# Mutating a minibinder against a bacterial thiamine-pathway enzyme

Target sequence: MTLKLIEQSPLVLGAGDLWREGTTADFLSAIGDGNLPSEAFHRWLVQDYAFAKGLAAFQAVAVARTPRPAQKVLIAGLGALDVELDWFEQKARQYELDLSAAIHPTCSRYVDYLVAAAYTQPVEVLKPILFGVEAAYLSAWSSLEATGPYAEFIQRWTNPLFVKYVTKLLGICDREPDEIQQRQFNEVLQHERDFWRMTWEG

Starting binder sequence: HAAFLAAAKSSDDDDGNSKEGLIQRLIDLIDVLIDLLEHFIEFLEEVAEDGGKHPERDARQIDAYIESIIETIEKIIETIEKIAEQ

Predicted structure:
């Protein structure tokens, strides 16, 4: 369950309907009722691995650019991404999937957006971007009951330590986001929406 | 889509419903609660420093902190009850 503090945050409220668009999807509904086609599940796993590598690159640059104490939060998250990449590699071996397969254009656009932002935007804009990436994912998975064949995955992205991390990301964002910060948070939500659509439709 | 501290600690050795897994979940929820309380104190200090210039925003945020704290306590209680059922 997503905390009220996150749902009532200025960035989320300022996103309007884009918040719903970025946090709901046919893919998620199919996870929840246990009817996800294996092709869609495998596509998600391969593409989310590619995304996670791109997110790690973004976050490494953000760490380098961000002063303490906010840097501590970004370092912790980068460490978690490193562990998450190992987990994806283990899952890919389990399902005999090729993680070097072609990256879907939707995934490439999202990764390219993040990497470009990491090098070109002020640090204060990178924080809302990262908060958007993680908060949307927490909310998306939190809409599901942790039951059925995908319970492990639902639990992974609804666990308390992930909630704590997203709350810390909110805490390093400006309390009053400016127009640029809100626009970039909204861009992330559009990318999240498109990514979920890609996992479902191919 | 991928950044999760807990996944590294909890995924290797339980299905989430074992007594050991529930105890770890309880520890993690207590950490969330402590973090929420620390953030709430920092927020209240900032409100005090700006002299309450944004009363409607501040009231909304205070409500969101309190509701989040209550929700976390409820999950702690649920987890304790599940442990006691073991």
């Amino acid at each position: 369950m997503t905390l009220k503090l996150i749902e009532q945050s200025p960035l989320v409220l300022g996103a309007g309907d884009l918040w719903r668009e970025g946090t709901t999807a046919d893919f998620l509904s199919a996870i929840g009722d246990g009817n996800l086609p294996s092709e869609a599940f495998h596509r998600w796993l391969v593409q989310d691995y590619a995304f996670a590598k791109g997110l790690a690159a973004f976050q490494a640059v953000a760490v380098a650019r961000t002063p303490r104490p906010a840097q501590k939060v970004l370092i912790a998250g980068l460490g978690a991404l490193d562990v998450e990449l190992d987990w994806f590699e283990q899952k890919a071996r389990q399902y005999e999937l090729d993680l070097s397969a072609a990256i879907h254009p939707t995934c490439s656009r999202y990764v390219d957006y993040l990497v470009a932002a990491a090098y070109t935007q002020p640090v204060e804009v990178l924080k809302p971007i990262l908060f958007g990436v993680e908060a949307a994912y927490l909310s998306a998975w939190s809409s599901l009951e942790a039951t059925g064949p995908y319970a492990e995955f639902i639990q992974r992205w609804t666990n308390p330590l992930f909630v704590k991390y997203v709350t810390k990301l909110l805490g390093i964002c400006d309390r009053e986001p400016d127009e640029i910060q809100q626009r970039q948070f909204n861009e992330v939500l559009q990318h999240e929406r498109d990514f979920w659509r890609m996992t479902w439709e191919g | 889509h991928a950044a999760f501290l807990a996944a590294a600690k909890s995924s290797d050795d339980d299905d989430g419903n074992s007594k050991e897994g529930l105890i770890q979940r309880l520890i993690d929820l207590i950490d969330v609660l402590i973090d929420l309380l620390e953030h709430f104190i920092e927020f209240l200090e900032e409100v005090a420093e700006d002299g309450g210039k944004h009363p409607e925003r501040d009231a909304r945020q205070i409500d969101a902190y309190i509701e989040s704290i209550i929700e976390t306590i409820e999950k702690i209680i649920e987890t304790i009850e599940k442990i006691a059922e073991q």

The target was a bacterial multifunctional thiamine-phosphate pyrophosphorylase/synthase/phosphomethylpyrimidine kinase, possibly a single domain of it. The 86-residue binder began with its N-terminal loop against target Asp48, Phe51, Leu81, Tyr137 and Glu192. Its first helix followed the target from Pro160 to Arg175, and its second lay along the target's N-terminus.

All structures and outcomes here were computed, and none was tested experimentally. Each round mutated the best design so far, called the reference.

## Round 1: Leu5Glu and Gln61Met

Leu5Glu with Gln61Met was favored by the calculation. In the binder's N-terminal loop, Leu5 had rested on target Ala80, whereas Glu5 formed a salt bridge with target Arg156. Binder position 61 only grazed the target before and after, so the new charge pair was the likelier cause. Both mutations entered the reference.

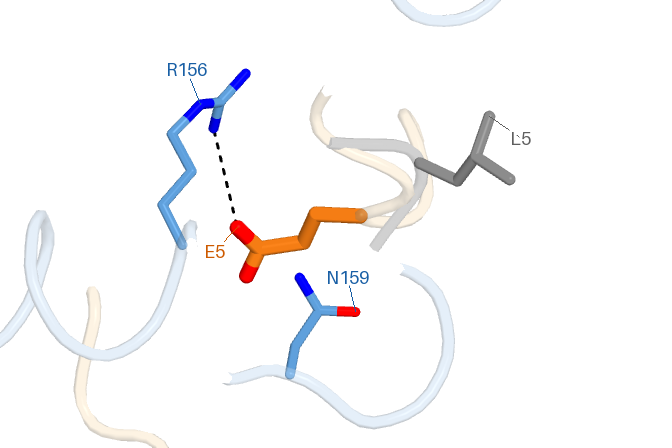
Leu5Glu near target Arg156 and Asn159, with the old binder laid onto the new pose, the old side chain gray, the new one orange and target residues blue. Throughout, dashed lines are the polar contacts of just the one model drawn; the description keeps to bonds found in a majority of the models.

## Round 2: Glu5Trp and Glu71Tyr

Glu5Trp and Glu71Tyr left the modelled interface about as good as before, and the reference stood. Binder Trp5 traded the salt bridge for packing on target Gln155 and Arg156, while Tyr71, in the second helix, reached target Leu3 as well as Met1. Broader packing may have offset the lost charge pair.

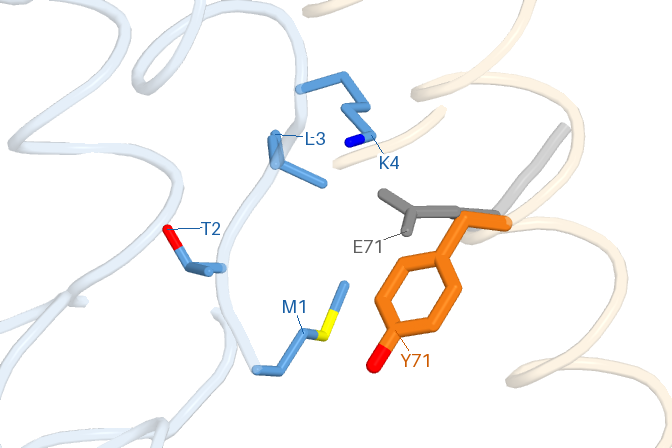
Glu71Tyr beside target Met1, Thr2, Leu3 and Lys4.

## Round 3: Leu36Ile and Glu46Asp

Leu36Ile with Glu46Asp was expected to hurt and was dropped. These first-helix positions stayed marginal, with 36 near target Thr167 and 46 near target Arg175. Elsewhere, binder Asp31 lost its packing and salt bridge with target Lys164, perhaps because the branched isoleucine shifted the helix.

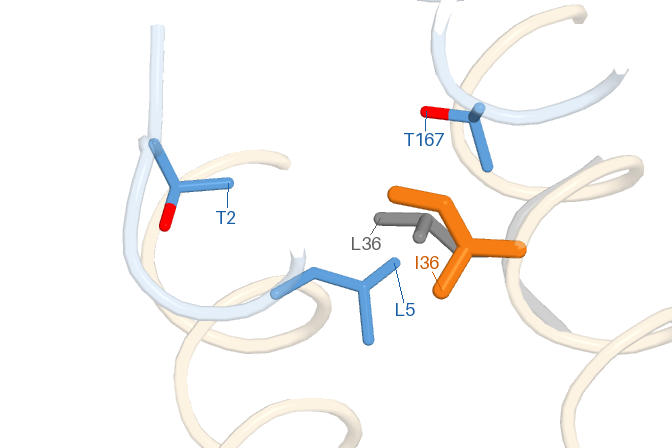
Leu36Ile with target Thr2, Leu5 and Thr167.

## Round 4: Asp28Tyr, Ala64Tyr and Lys75Ile

Asp28Tyr, Ala64Tyr and Lys75Ile were strongly disfavored and discarded. In the reference, binder Asp28 lay on target Pro160 and Leu161, Ala64 on target Lys4, Leu5 and Gln8, and Lys75 on target Met1. The variant could not be placed reliably. Tyrosine may have been too bulky for either of the small residues' sites.

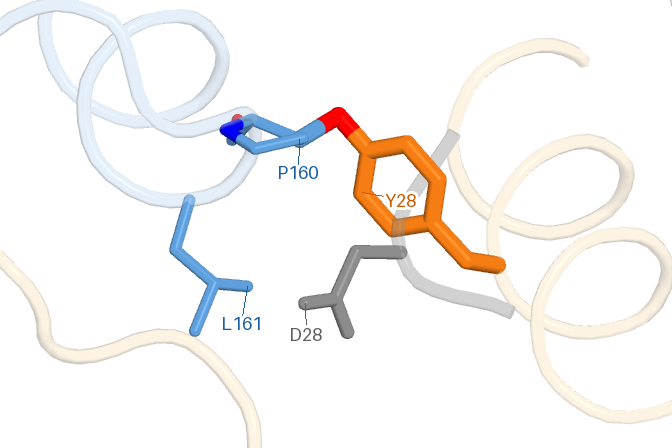
Asp28Tyr with target Pro160 and Leu161.

## Round 5: Ser10Asp, Asp31Ala and Glu71Asp

With Ser10Asp, Asp31Ala and Glu71Asp, the modelled interface deteriorated, so none was kept. Binder Ala31 could not maintain the salt bridge to target Lys164, and the shorter Asp71 scarcely reached target Met1. Loop position 10 had no stable contact in either form. Removing the charge at 31 plausibly contributed, though it was not tested alone.

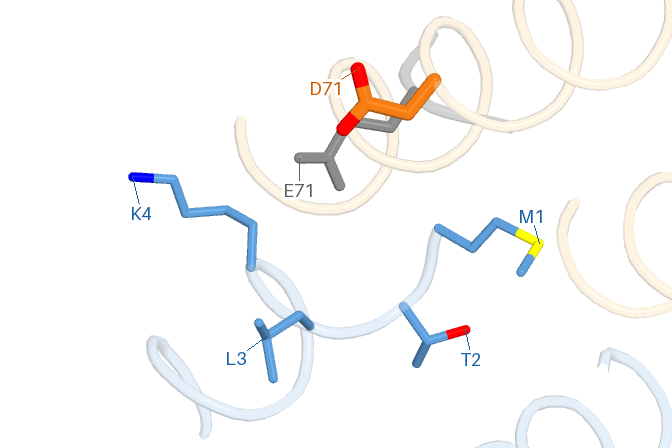
Glu71Asp near target Met1, Thr2, Leu3 and Lys4.

## Round 6: His39Val and Ser68Asp

His39Val and Ser68Asp made no clear predicted difference and were not adopted. Binder Val39 kept contact with target Thr167 but not Lys168. Asp68 preserved the serine's hydrogen bond to the backbone of target Leu5 and added packing on target Lys4 and Leu5. Target Lys164 switched its salt bridge from binder Asp31 to Asp35.

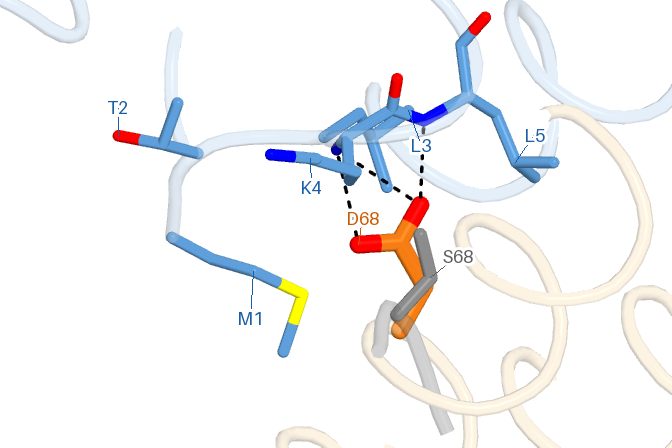
Ser68Asp beside target Met1 to Leu5.

## Round 7: Phe4Tyr and Glu71Pro

Phe4Tyr with Glu71Pro was expected to hurt severely and was rejected. Binder Phe4 had occupied a nonpolar patch of target Ala76, Ala80, Leu161, Phe162 and Tyr165, and Glu71 had touched target Met1. No trustworthy arrangement emerged for the variant. Proline, lacking a backbone amide hydrogen, may have disrupted the second helix, or the added hydroxyl may have fitted poorly.

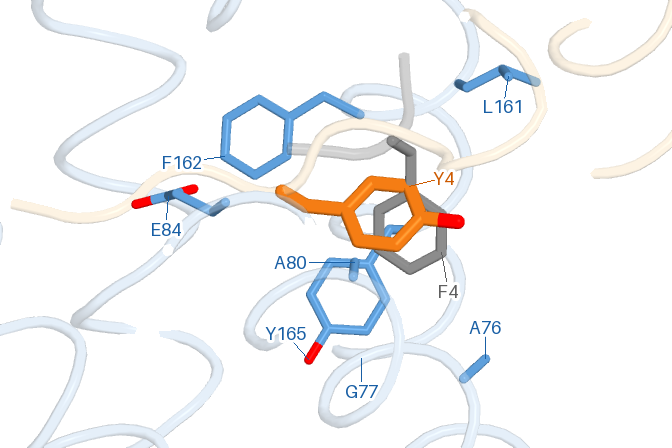
Phe4Tyr, laid onto the earlier design's pose, among target Ala76, Gly77, Ala80, Glu84, Leu161, Phe162 and Tyr165.

## Round 8: Ala2Ile, Phe4Asn and Glu46Ala

The calculation was indifferent to Ala2Ile, Phe4Asn and Glu46Ala, leaving the reference in place. Binder Asn4 retained only target Leu161, but Ile2 spread from target Leu81 onto Gly77, Ala80, Phe162 and Tyr165, keeping its backbone hydrogen bond to target Glu134. The isoleucine apparently covered much of the surface the phenylalanine had vacated. Binder Ala46 lay against target Arg175.

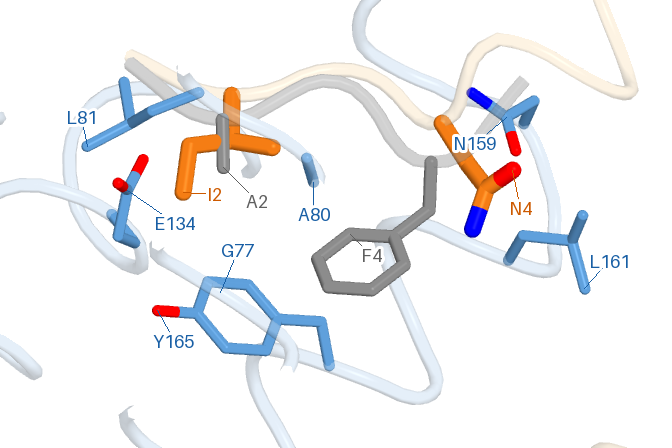
Ala2Ile and Phe4Asn among target Gly77, Ala80, Leu81, Glu134, Asn159, Leu161 and Tyr165.

## Round 9: Glu5Val and Glu71Asn

Glu5Val and Glu71Asn were disfavored and set aside. Binder Val5 touched target Arg156 without a salt bridge, binder Ala3 lost contact with that arginine, and Asn71 hardly met target Met1. Unlike tryptophan, valine may have been too small to compensate for the missing charge.

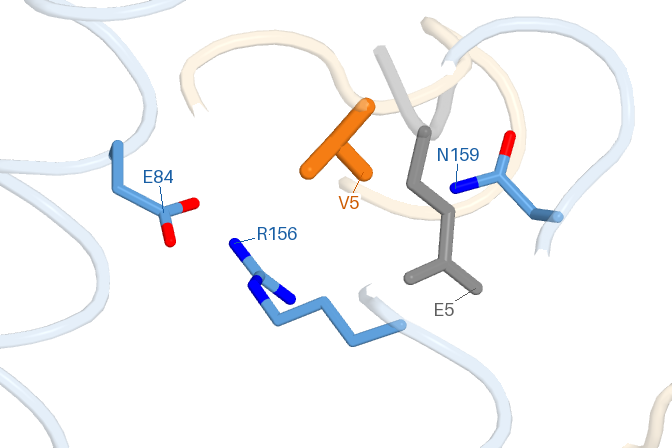
Glu5Val with target Glu84, Arg156 and Asn159.

## Round 10: Asp31Glu, Asp35Pro and Glu67Arg

The modelled interface deteriorated sharply with Asp31Glu, Asp35Pro and Glu67Arg, and the reference was retained. Binder Asp31 and Asp35 had paired with target Lys164 and Lys168 respectively, and Glu67 had rested on target Lys4. The variant's position was too uncertain to assign contacts. A mid-helix proline was the leading suspect, although arginine beside a lysine could also have been unfavorable.

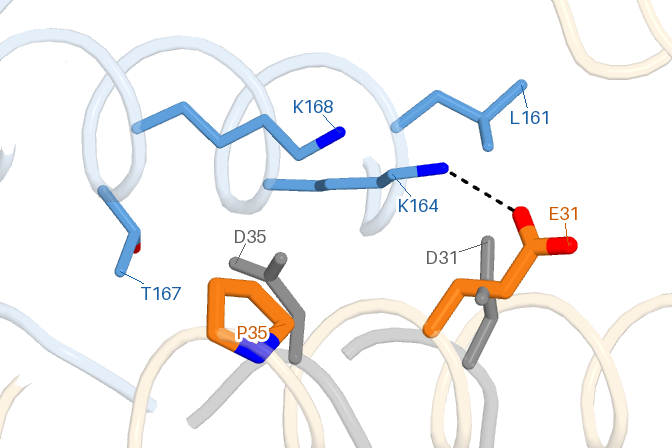
Asp35Pro and Asp31Glu with target Leu161, Lys164, Thr167 and Lys168.

## Round 11: Glu67Asp and Glu71Met

Glu67Asp and Glu71Met were expected neither to help nor to hurt, and were not kept. Binder position 67 still met target Lys4, and 71 still met target Met1, suggesting that neither contact specifically required glutamate.

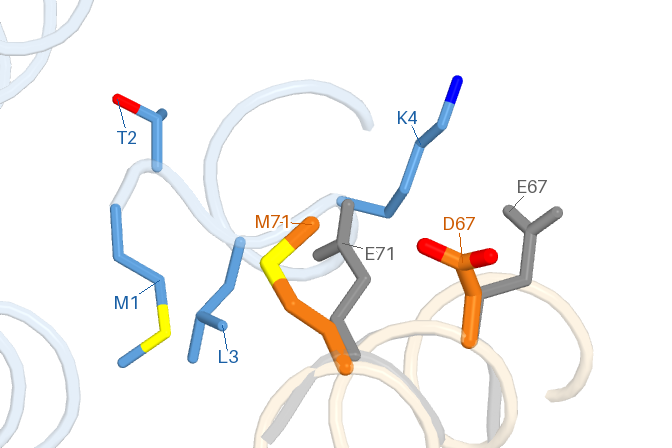
Glu71Met and Glu67Asp along target Met1, Thr2, Leu3 and Lys4.

## Round 12: Glu71Lys and Lys75Arg

The calculation disfavored Glu71Lys with Lys75Arg, so the reference remained. Both second-helix positions still packed against target Met1, and the contacts offered no explanation. Extra positive charge near the target's amino terminus and Lys4 was one possibility.

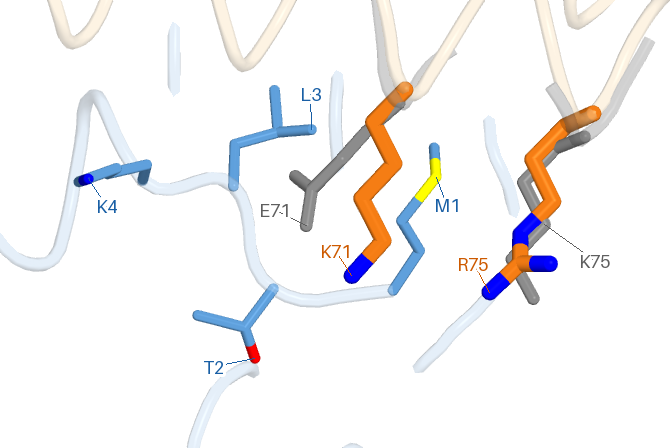
Glu71Lys and Lys75Arg along target Met1, Thr2, Leu3 and Lys4.

## Round 13: Asp35Val and Lys75Glu

Asp35Val with Lys75Glu improved the modelled interface, and both were carried forward. Binder Val35 gave up the salt bridge to target Lys168 but packed on target Thr167 as well as both Lys164 and Lys168, and binder Val32 gained contact with Lys164. Lysine's long hydrocarbon stem can suit a nonpolar neighbor. Binder Glu75 stayed on target Met1, where its reversed charge may also have helped.

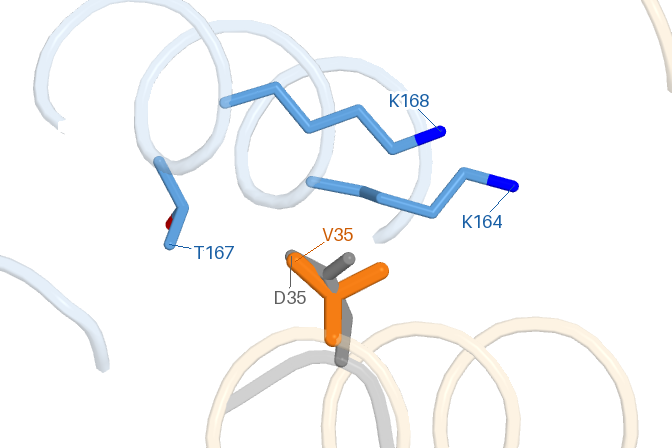
Asp35Val against target Lys164, Thr167 and Lys168.

## Round 14: Glu46Lys and Tyr65Val

Glu46Lys and Tyr65Val were expected to hurt and were not retained. In the current reference, binder Glu46 formed a salt bridge with target Arg175. Lys46 kept the packing but brought like charges together, a plausible penalty. Binder Val65 still touched target Leu5, although neighboring Ala64 no longer did.

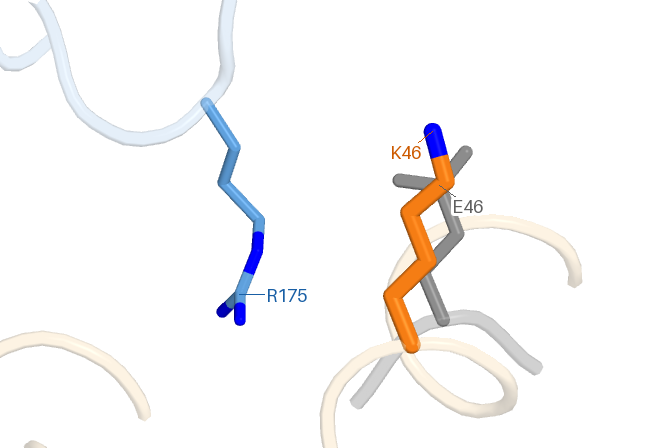
Glu46Lys beside target Arg175.

## Round 15: His39Tyr and Arg60Glu

His39Tyr with Arg60Glu left the prediction essentially level, and the reference unchanged. Binder Tyr39 extended from target Thr167 to Lys168 and Gly171, while Glu60 lost the arginine's packing on target Gln8 and Leu13. A gain on one helix may have cancelled a loss on the other.

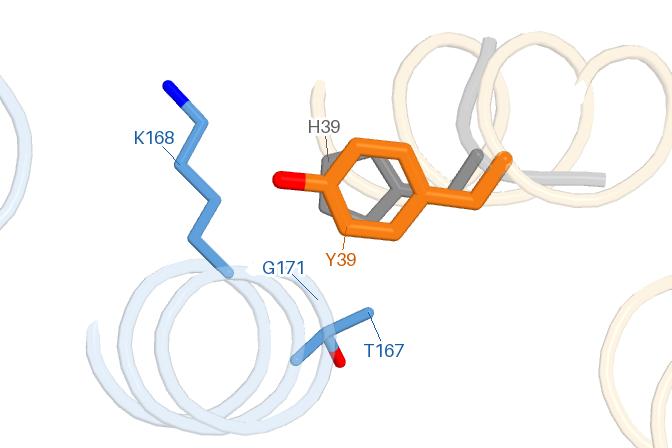
His39Tyr with target Thr167, Lys168 and Gly171.

## Round 16: Ala2Ser, Ala64Gln and Thr72Tyr

Ala2Ser, Ala64Gln and Thr72Tyr caused the modelled interface to deteriorate and were abandoned. Binder Ser2 hydrogen-bonded to target Glu134 but lost the alanine's packing on target Leu81 and Tyr165, suggesting that this spot preferred a nonpolar residue. Gln64 lost contact with target Lys4, and position 72 stayed peripheral. Binder Arg57 also lost its salt bridge to target Glu176.

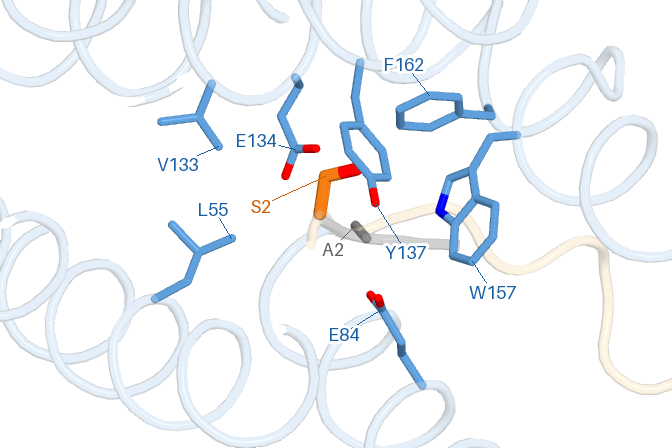
Ala2Ser among target Leu55, Glu84, Val133, Glu134, Tyr137, Trp157 and Phe162.

## Round 17: His1Arg, Glu46Asp and Glu71Asp

His1Arg, Glu46Asp and Glu71Asp were favored by the calculation and became the reference. Binder Arg1 replaced the histidine's hydrogen bonds to target Asp48 and Glu192 with salt bridges, while still packing on target Phe51 and Tyr137. Asp46 kept the salt bridge to target Arg175, and Asp71 made no lasting contact. Both aspartates had appeared in disfavored variants, so arginine was the likeliest source of the gain, though it was not isolated.

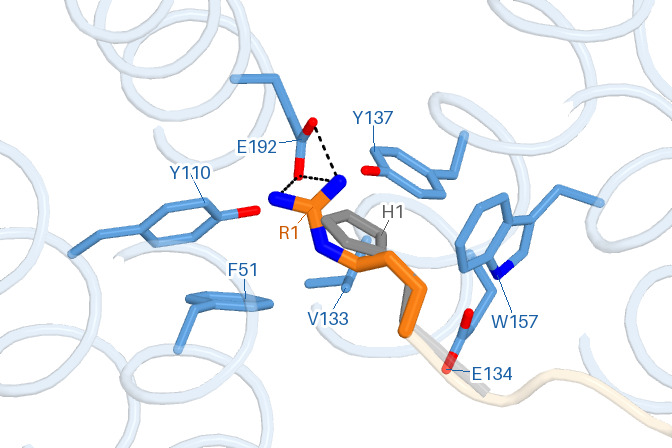
His1Arg among target Phe51, Tyr110, Val133, Glu134, Tyr137, Trp157 and Glu192.

## The resulting design

The best design carried His1Arg, Leu5Glu, Asp35Val, Glu46Asp, Gln61Met, Glu71Asp and Lys75Glu. The calculation favored it greatly over the starting binder and modelled its interface with confidence.

Final binder sequence: RAAFEAAAKSSDDDDGNSKEGLIQRLIDLIDVLIVLLEHFIEFLEDVAEDGGKHPERDARMIDAYIESIIDTIEEIIETIEKIAEQ

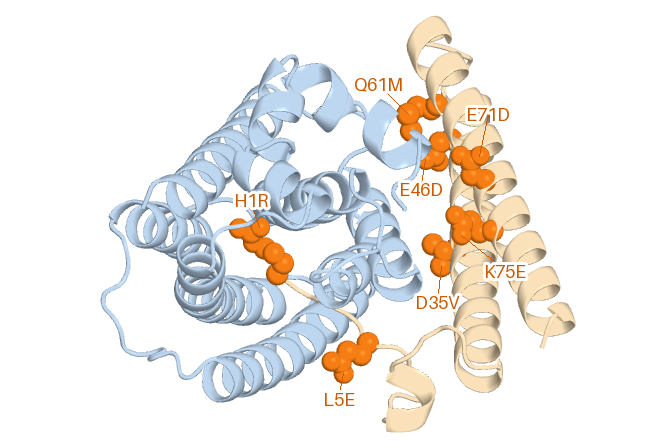
The final complex, with the target pale blue, the binder pale orange and side chains that differ from the start as orange spheres.

## What the target asks of a binder

Because mutations came in groups, these preferences are inferences. In the binder's N-terminal loop, the predictions favor arginine at 1, between target Asp48 and Glu192, and nonpolar coverage of the patch around target Ala80, Leu81 and Tyr165 from positions 2 and 4. Glutamate at 5 suits target Arg156, with tryptophan a possible alternative.

Along the binder's first helix, they favor acids at 31 and 46, facing target Lys164 and Arg175, and valine at 35 against target Thr167 and the flanking lysines. On the second helix, they favor a small residue at 64, a hydrogen bond from 68 to the target's N-terminal backbone, and glutamate at 75 near target Met1.

The predictions argue against proline within either helix, bulky residues at binder positions 28 and 64, serine at 2, and added positive charge facing target Arg175 or the target's N-terminus.